Biochemist: The target is a DUF892 family protein from Verrucomicrobiota: MRDLTIYLNDHLAGSIGAMEMVEDLIETHRDKPLELLLKTLKADIQSDQRDLKLLMEALGVKESKVRKAGAWMAEKASRLKLRVADFGEPDLALLQSLETLSIGIMGKRLLWRTLEAAIAATVRAAGLDLTRLERRAVEQFELVEKQAFKIAQQIFVRDIHGQNKSGGC

The starting minibinder is: SAEKIERNQRILRADFLRYVAQVKALVEELSPELSEDERKELREIGRAQIRRAYTIYRAGQAFLRRQLRRELQ

Modelled complex:
Amino acid sequence: MRDLTIYLNDHLAGSIGAMEMVEDLIETHRDKPLELLLKTLKADIQSDQRDLKLLMEALGVKESKVRKAGAWMAEKASRLKLRVADFGEPDLALLQSLETLSIGIMGKRLLWRTLEAAIAATVRAAGLDLTRLERRAVEQFELVEKQAFKIAQQIFVRDIHGQNKSGGC
Amino acid sequence: SAEKIERNQRILRADFLRYVAQVKALVEELSPELSEDERKELREIGRAQIRRAYTIYRAGQAFLRRQLRRELQ
Repeated sequence: MRDLTIYLNDHLAGSIGAMEMVEDLIETHRDKPLELLLKTLKADIQSDQRDLKLLMEALGVKESKVRKAGAWMAEKASRLKLRVADFGEPDLALLQSLETLSIGIMGKRLLWRTLEAAIAATVRAAGLDLTRLERRAVEQFELVEKQAFKIAQQIFVRDIHGQNKSGGC
Repeated sequence: SAEKIERNQRILRADFLRYVAQVKALVEELSPELSEDERKELREIGRAQIRRAYTIYRAGQAFLRRQLRRELQ
């Protein structure tokens, strides 16, 4: 149980960090097109957290208050770094935030796949639908990735065309 | 403009101070519920994160000071 306890608590802690990032992005994108995607993602992360907690309760795995608190502190410190980046290059800071979120979502996909590979019967007995959870993670990743590509295209093409246009009128 | 840069310096300072206060408050809030070993671990994590945030804060202020010098030149 020690390794499984650490594994599940580390993923739960990661979801705390992801939630804090999404909430900050919702606030900074109020009334902008990205807000709807971020609110949908927030709801999905909350649902995944509830399922993970349900599994942990069924297994008798106690949530680590220290790990959750540490994840919260680390994410808020990282948001300070992104604030500094916003002073210089806000579009790039947004791209980097979406990339971090994408990595977190793929980590969640790996959680579900690892549980399927190792203890599928136990997890399903706890009431989790591992197939649906994995599919939802892939869908969330694809939505976030599409937004990241859109932003990257807008800012990188602009940089290249600005450099190429230095000699023209 | 110089005014915008100075405003950003104030925002960054406020964000950093708020972060430090939030970390300290969370450590105090959770400590009564924790074992002695967990409290020690939480305090060590809190100190490490405040040091990290201070490094970020200083780098950010150095960046803004350079921008301000260019604006006033």

Structural biologist: Every structure and binding outcome here is computed, and none is measured.

Biochemist: Is mutating the binder with V23I+E33Q+Q49E+F63W a help, a hindrance, or neither?

Structural biologist: A predicted help, making this the best design so far. W63 covers target F87 as well as G88, and binder Y19 gains target L80. I23 keeps target M73, E49 keeps target M73 and A74, and Q33 replaces a salt bridge to target K65 with a hydrogen bond. The extra nonpolar contact may explain the gain.

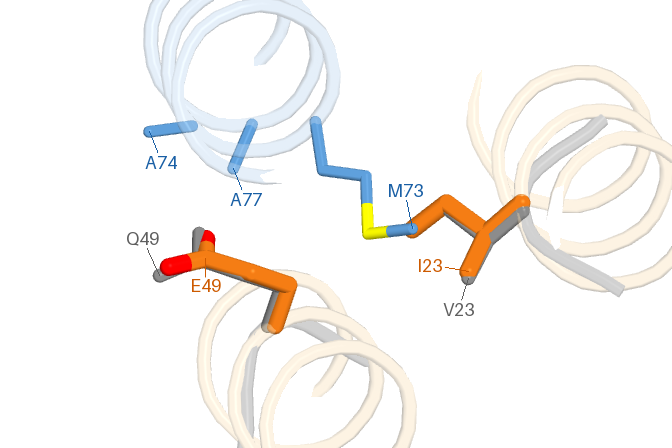
Q49E and V23I near target M73, A74 and A77, with old side chains gray, new ones orange and target residues blue. Here and below, any dashes link polar atoms that lie close in one sampled model; a bond that most other predictions lack is treated as absent in the text.

Biochemist: Does Y19W+Q22Y+L42W+G60M tend to improve or spoil binding?

Structural biologist: It is predicted to spoil it badly. Binder Y19, Q22 and L42 lie against the target's W72 to L80 stretch, and G60 grazes target V84. All four grow, so crowding is plausible, but the mutant cannot be placed reliably enough to tell.

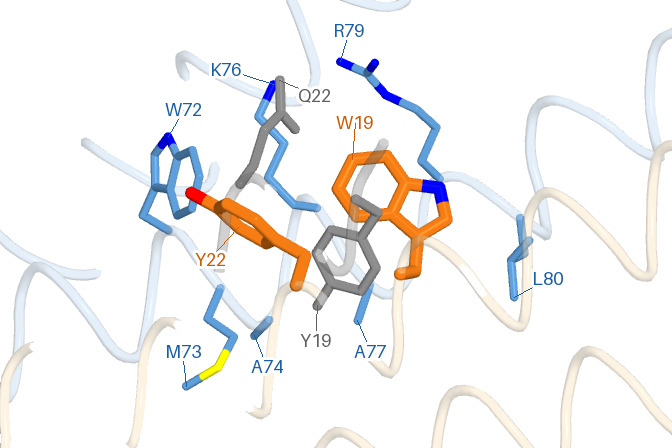
Y19W and Q22Y with target W72, K76 and L80.

Biochemist: Does D15L+L30Q+L34P+R52Q make it bind better?

Structural biologist: No, predicted binding is far worse. L15 touches target R83 but cannot form aspartate's salt bridge, and Q52 loses the hydrogen bonds to target S78 and the A74 backbone. P34, in the binder's loop, lets go of target V66, while Q30 stays marginal.

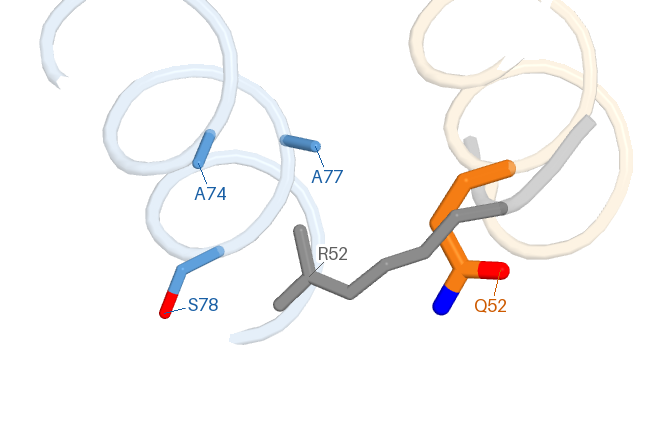
R52Q beside target A74, A77 and S78.

Biochemist: L12I+D15R+I23F+E49T would impair recognition of the target. True?

Structural biologist: True, and severely, in the prediction. R15 finds a salt bridge with target D86 but brings positive charge close to target R83, which probably repels it. I12 trades target V84 and F87 for L82, T49 loses target A74, and F23 stays on target M73.

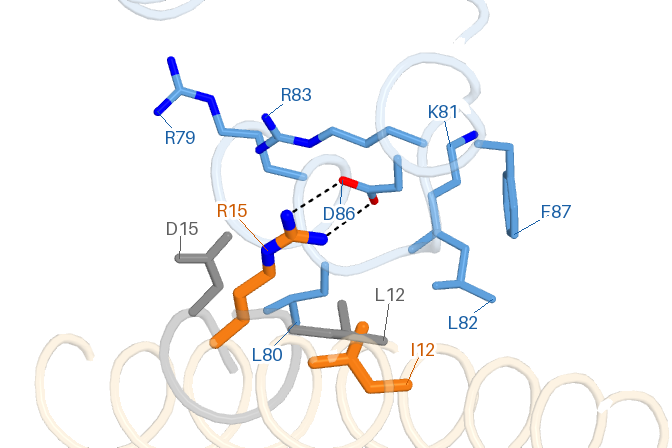
D15R and L12I among target L82, R83, D86 and F87.

Biochemist: Is Q22E+I23V+L42A+W63F worth synthesizing for tighter binding?

Structural biologist: No, it is expected to bind worse. E22, V23 and F63 keep their partners, but A42 touches target V66 instead of M73. Binder F16 and Y19 also lose target L80, and binder I11 loses target F87, suggesting thinner hydrophobic packing.

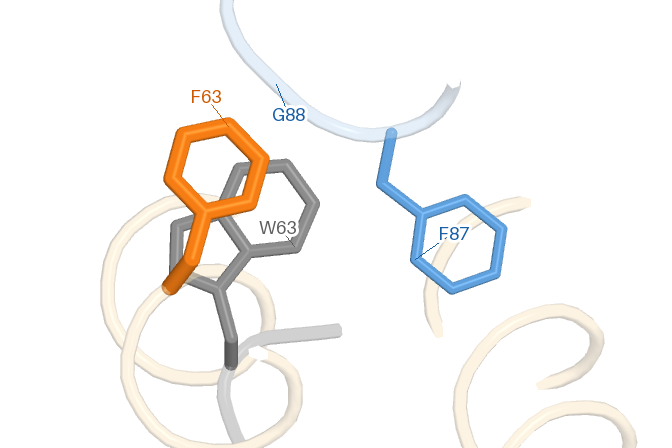
W63F beside target F87 and G88.

Biochemist: What is your verdict on R18F+L30M+E38D+R52W?

Structural biologist: A predicted hindrance. M30 sits closer against target K65 and A69, D38 keeps target V66, and position 18 still has no stable partner. The cost may be polar: W52 forfeits arginine's hydrogen bonds, and binder Q33 loses its bond to target K65.

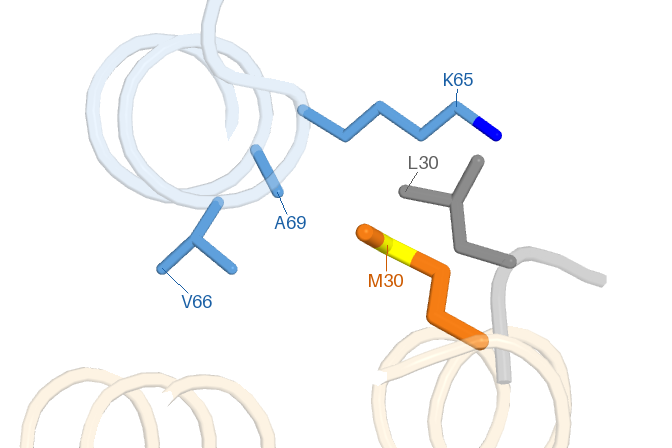
L30M near target K65, V66 and A69.

Biochemist: Does D15M+R18S+L30N improve binding or spoil it?

Structural biologist: It spoils it, as modelled. M15 lies against target R79, L80 and R83, but that packing apparently cannot replace the salt bridge. Binder I11 and Y19 lose contacts too, while S18 and N30, like their predecessors, hardly engage the target.

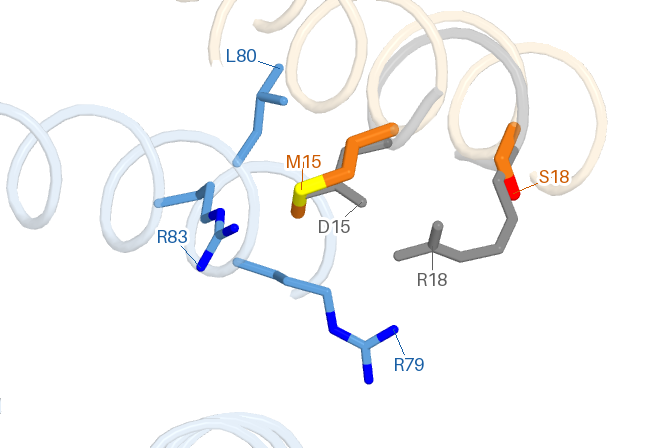
D15M and R18S with target R79, L80 and R83.

Biochemist: Does binding go up with R18D+L30Q+E49I+W63D?

Structural biologist: No, computed binding falls sharply. D63 abandons target F87 and G88, plausibly because a small charged group suits an aromatic patch poorly. I49 retains target M73 and A74, but binder R52 loses its backbone bond to that alanine. D18 and Q30 remain peripheral.

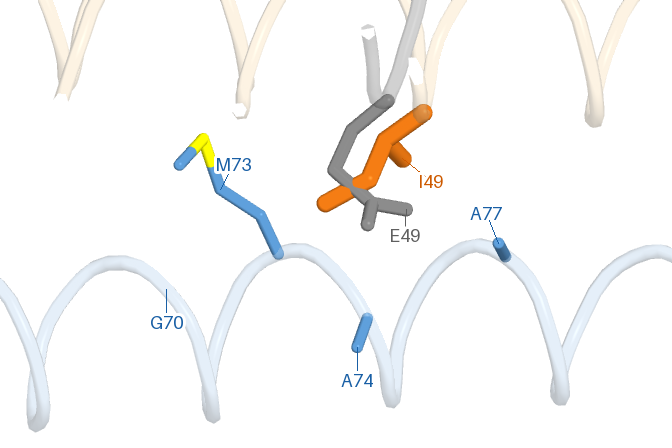
E49I near target G70, M73, A74 and A77.

Biochemist: S1G+Y19T+G46A would impair recognition. True?

Structural biologist: Not true; predicted recognition improves, and this becomes the best design so far. In the binder's second helix, A46 puts a methyl group against target M73, which glycine only brushes, and neighboring I45 joins it. T19 keeps target K76 but gives up L80, and position 1 stays off the interface. Snugger packing around the methionine may contribute, though no mutation is isolated.

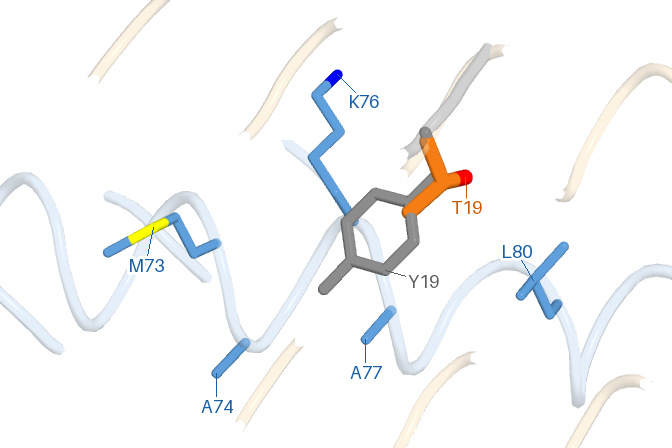
Y19T near target M73, K76 and L80.

Biochemist: Is L26I+A46L+E49D+A53S worth making?

Structural biologist: No, expect much weaker binding. I26 loses target A69, the shorter D49 loses target A74, and polar S53 only skims target A77. L46 makes less contact with target M73 than alanine does. These small target alanines seem to need closely matched shapes opposite them.

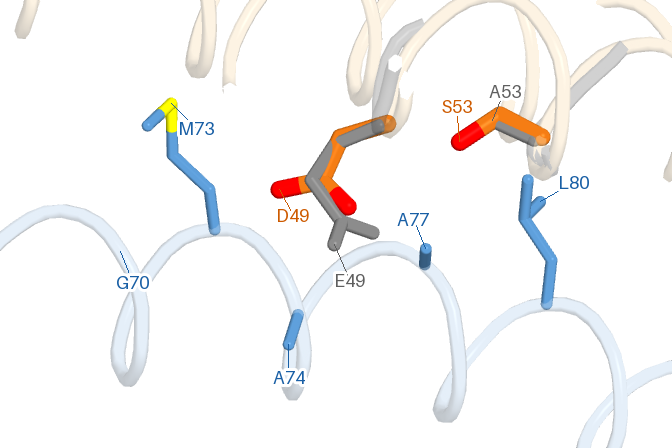
E49D and A53S facing target M73, A74, A77 and L80.

Biochemist: Does F16L+Q22D+E38F+L64K help or hinder?

Structural biologist: It hinders, by prediction. L16 meets target L80 more fully, D22 keeps target W72, and F38 keeps target V66. But K64 leaves target F87, perhaps because lysine is a poorer partner than leucine for that ring.

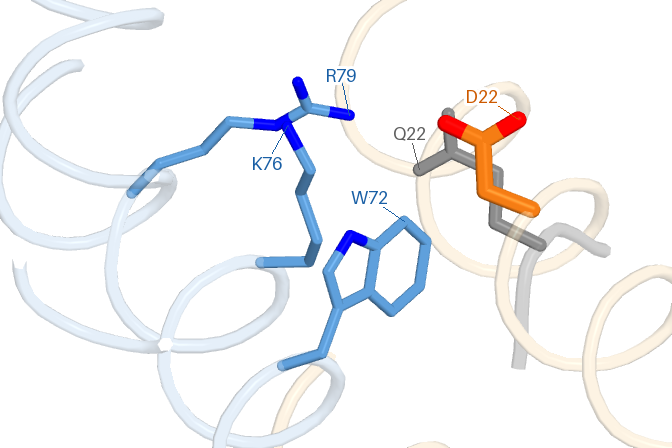
Q22D beside target W72, K76 and R79.

Biochemist: Which way does E38Q+A46G+R52Q+I56V tend to move binding?

Structural biologist: Predicted binding hardly moves, so the best design so far stands. Q38 keeps target V66, and V56 keeps target L80 and K81. G46 loosens against target M73, and Q52 loses arginine's hydrogen bonds. The contacts don't explain this tolerance, which cautions against calling binder A46 or R52 essential.

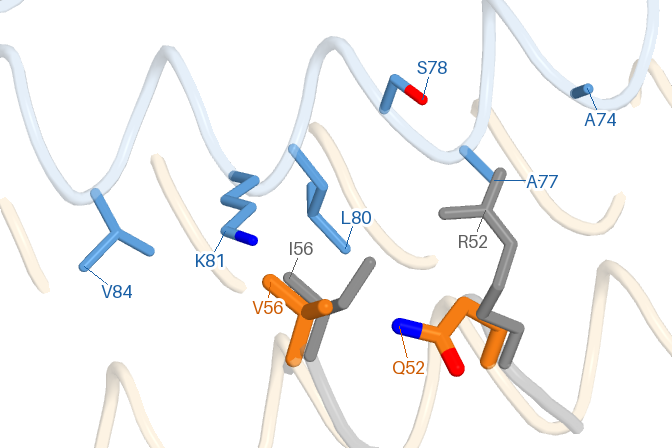
I56V and R52Q with target A74, S78, L80 and K81.

Biochemist: Does Q33W+L34I+L42Y+W63Y bind any better?

Structural biologist: No, it is modelled as far worse. Y42 settles against target V66, A69 and M73, but W33 loses the hydrogen bond to target K65, and I34 withdraws from target K65 and V66. Y63 loses target F87. Losses at both ends of the interface seem to outweigh the added packing.

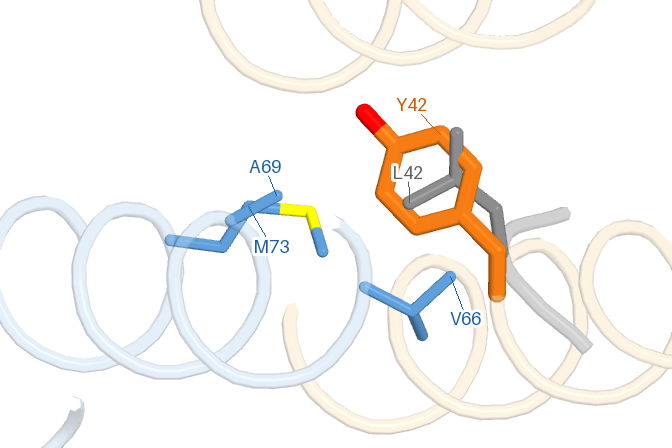
L42Y near target V66, A69 and M73.

Biochemist: L12I+F16Y+T19Q would weaken recognition. True?

Structural biologist: True, as predicted. I12 keeps target V84 and F87, Y16 still grazes target L80, and Q19 adds a hydrogen bond to the target's K76 backbone. However, binder I45 loses target M73, and target A77 shifts from binder A53 to R52 and I56. These mixed changes give no clear cause.

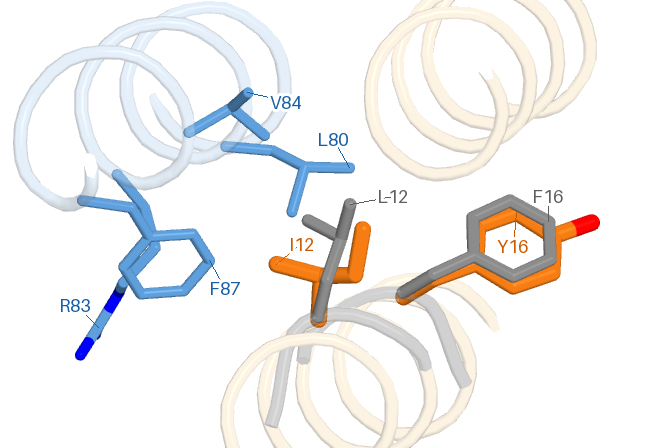
L12I and F16Y near target L80, V84 and F87.

Biochemist: Would D15K+E49L+A53M+I56M be worth synthesizing?

Structural biologist: No, its predicted binding is much poorer. K15 touches target L80, with no salt bridge to target R83. L49 and M53 keep their partners, but M56 loses target L80, and binder R52's hydrogen bonds vanish. As with D15R, charge reversal is a likely contributor.

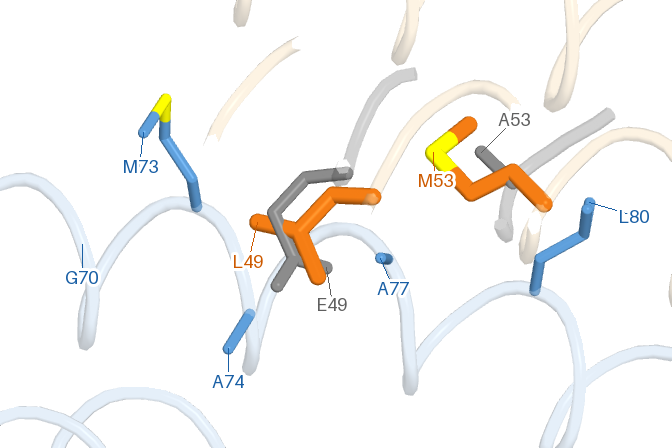
E49L and A53M facing target M73, A74 and A77.

Biochemist: Is D15E+R39E+E41R+E71A a help, a hindrance, or neither?

Structural biologist: A predicted help, and it is carried forward. E15 preserves the salt bridge with target R83, and its longer chain also rests against that arginine. R41 keeps target V66, while positions 39 and 71 have no lasting target contact before or after. Glutamate's reach is a plausible explanation, but the other mutations may contribute.

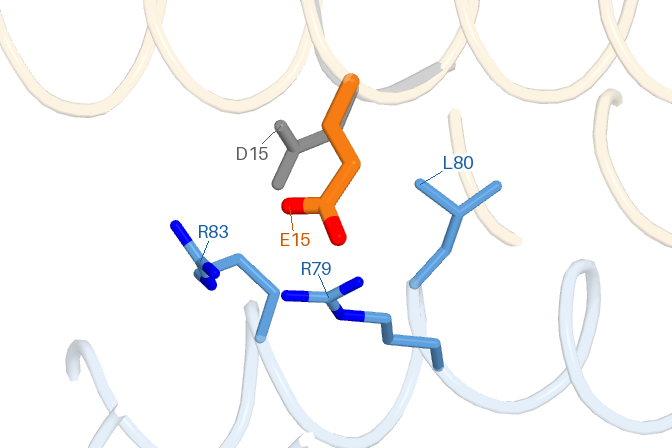
D15E beside target R79, L80 and R83.

Biochemist: Which design is best overall?

Structural biologist: The one combining V23I+E33Q+Q49E+F63W, S1G+Y19T+G46A and D15E+R39E+E41R+E71A. It is predicted to bind far better than the start, with a confidently modelled interface: GAEKIERNQRILRAEFLRTVAQIKALVEELSPQLSEDEEKRLREIARAEIRRAYTIYRAGQAWLRRQLRRALQ

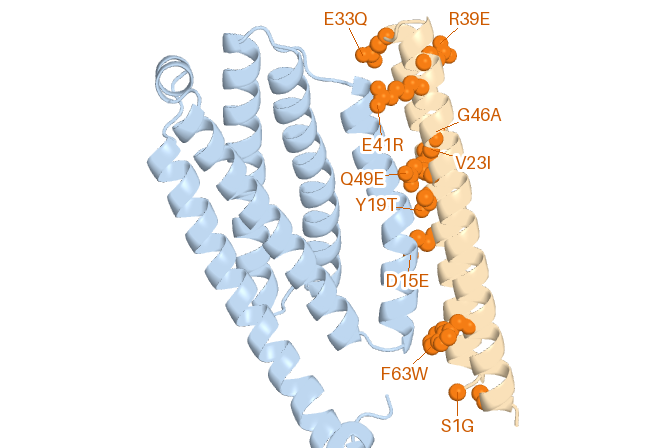
The final complex, with the target pale blue, the binder pale orange and side chains that differ from the start as orange spheres.

Biochemist: What does this target want from a binder?

Structural biologist: The mutations come in groups, so individual preferences are inferences. The predictions favor an acidic residue at binder position 15, opposite target R83, and large hydrophobic side chains, W63 and L64, around target F87. In the middle, they favor close packing on target M73 from binder I23, I45, a small residue at 46, and E49, which also reaches target A74. Binder L26 and A53 cover target A69 and A77, while polar Q33 and nonpolar L34 meet the target's K65 and V66 end.

They disfavor mutants with a neutral or positive residue at binder position 15, charges at 63 or 64, shorter side chains at 49, or several bulky additions along the interface at once.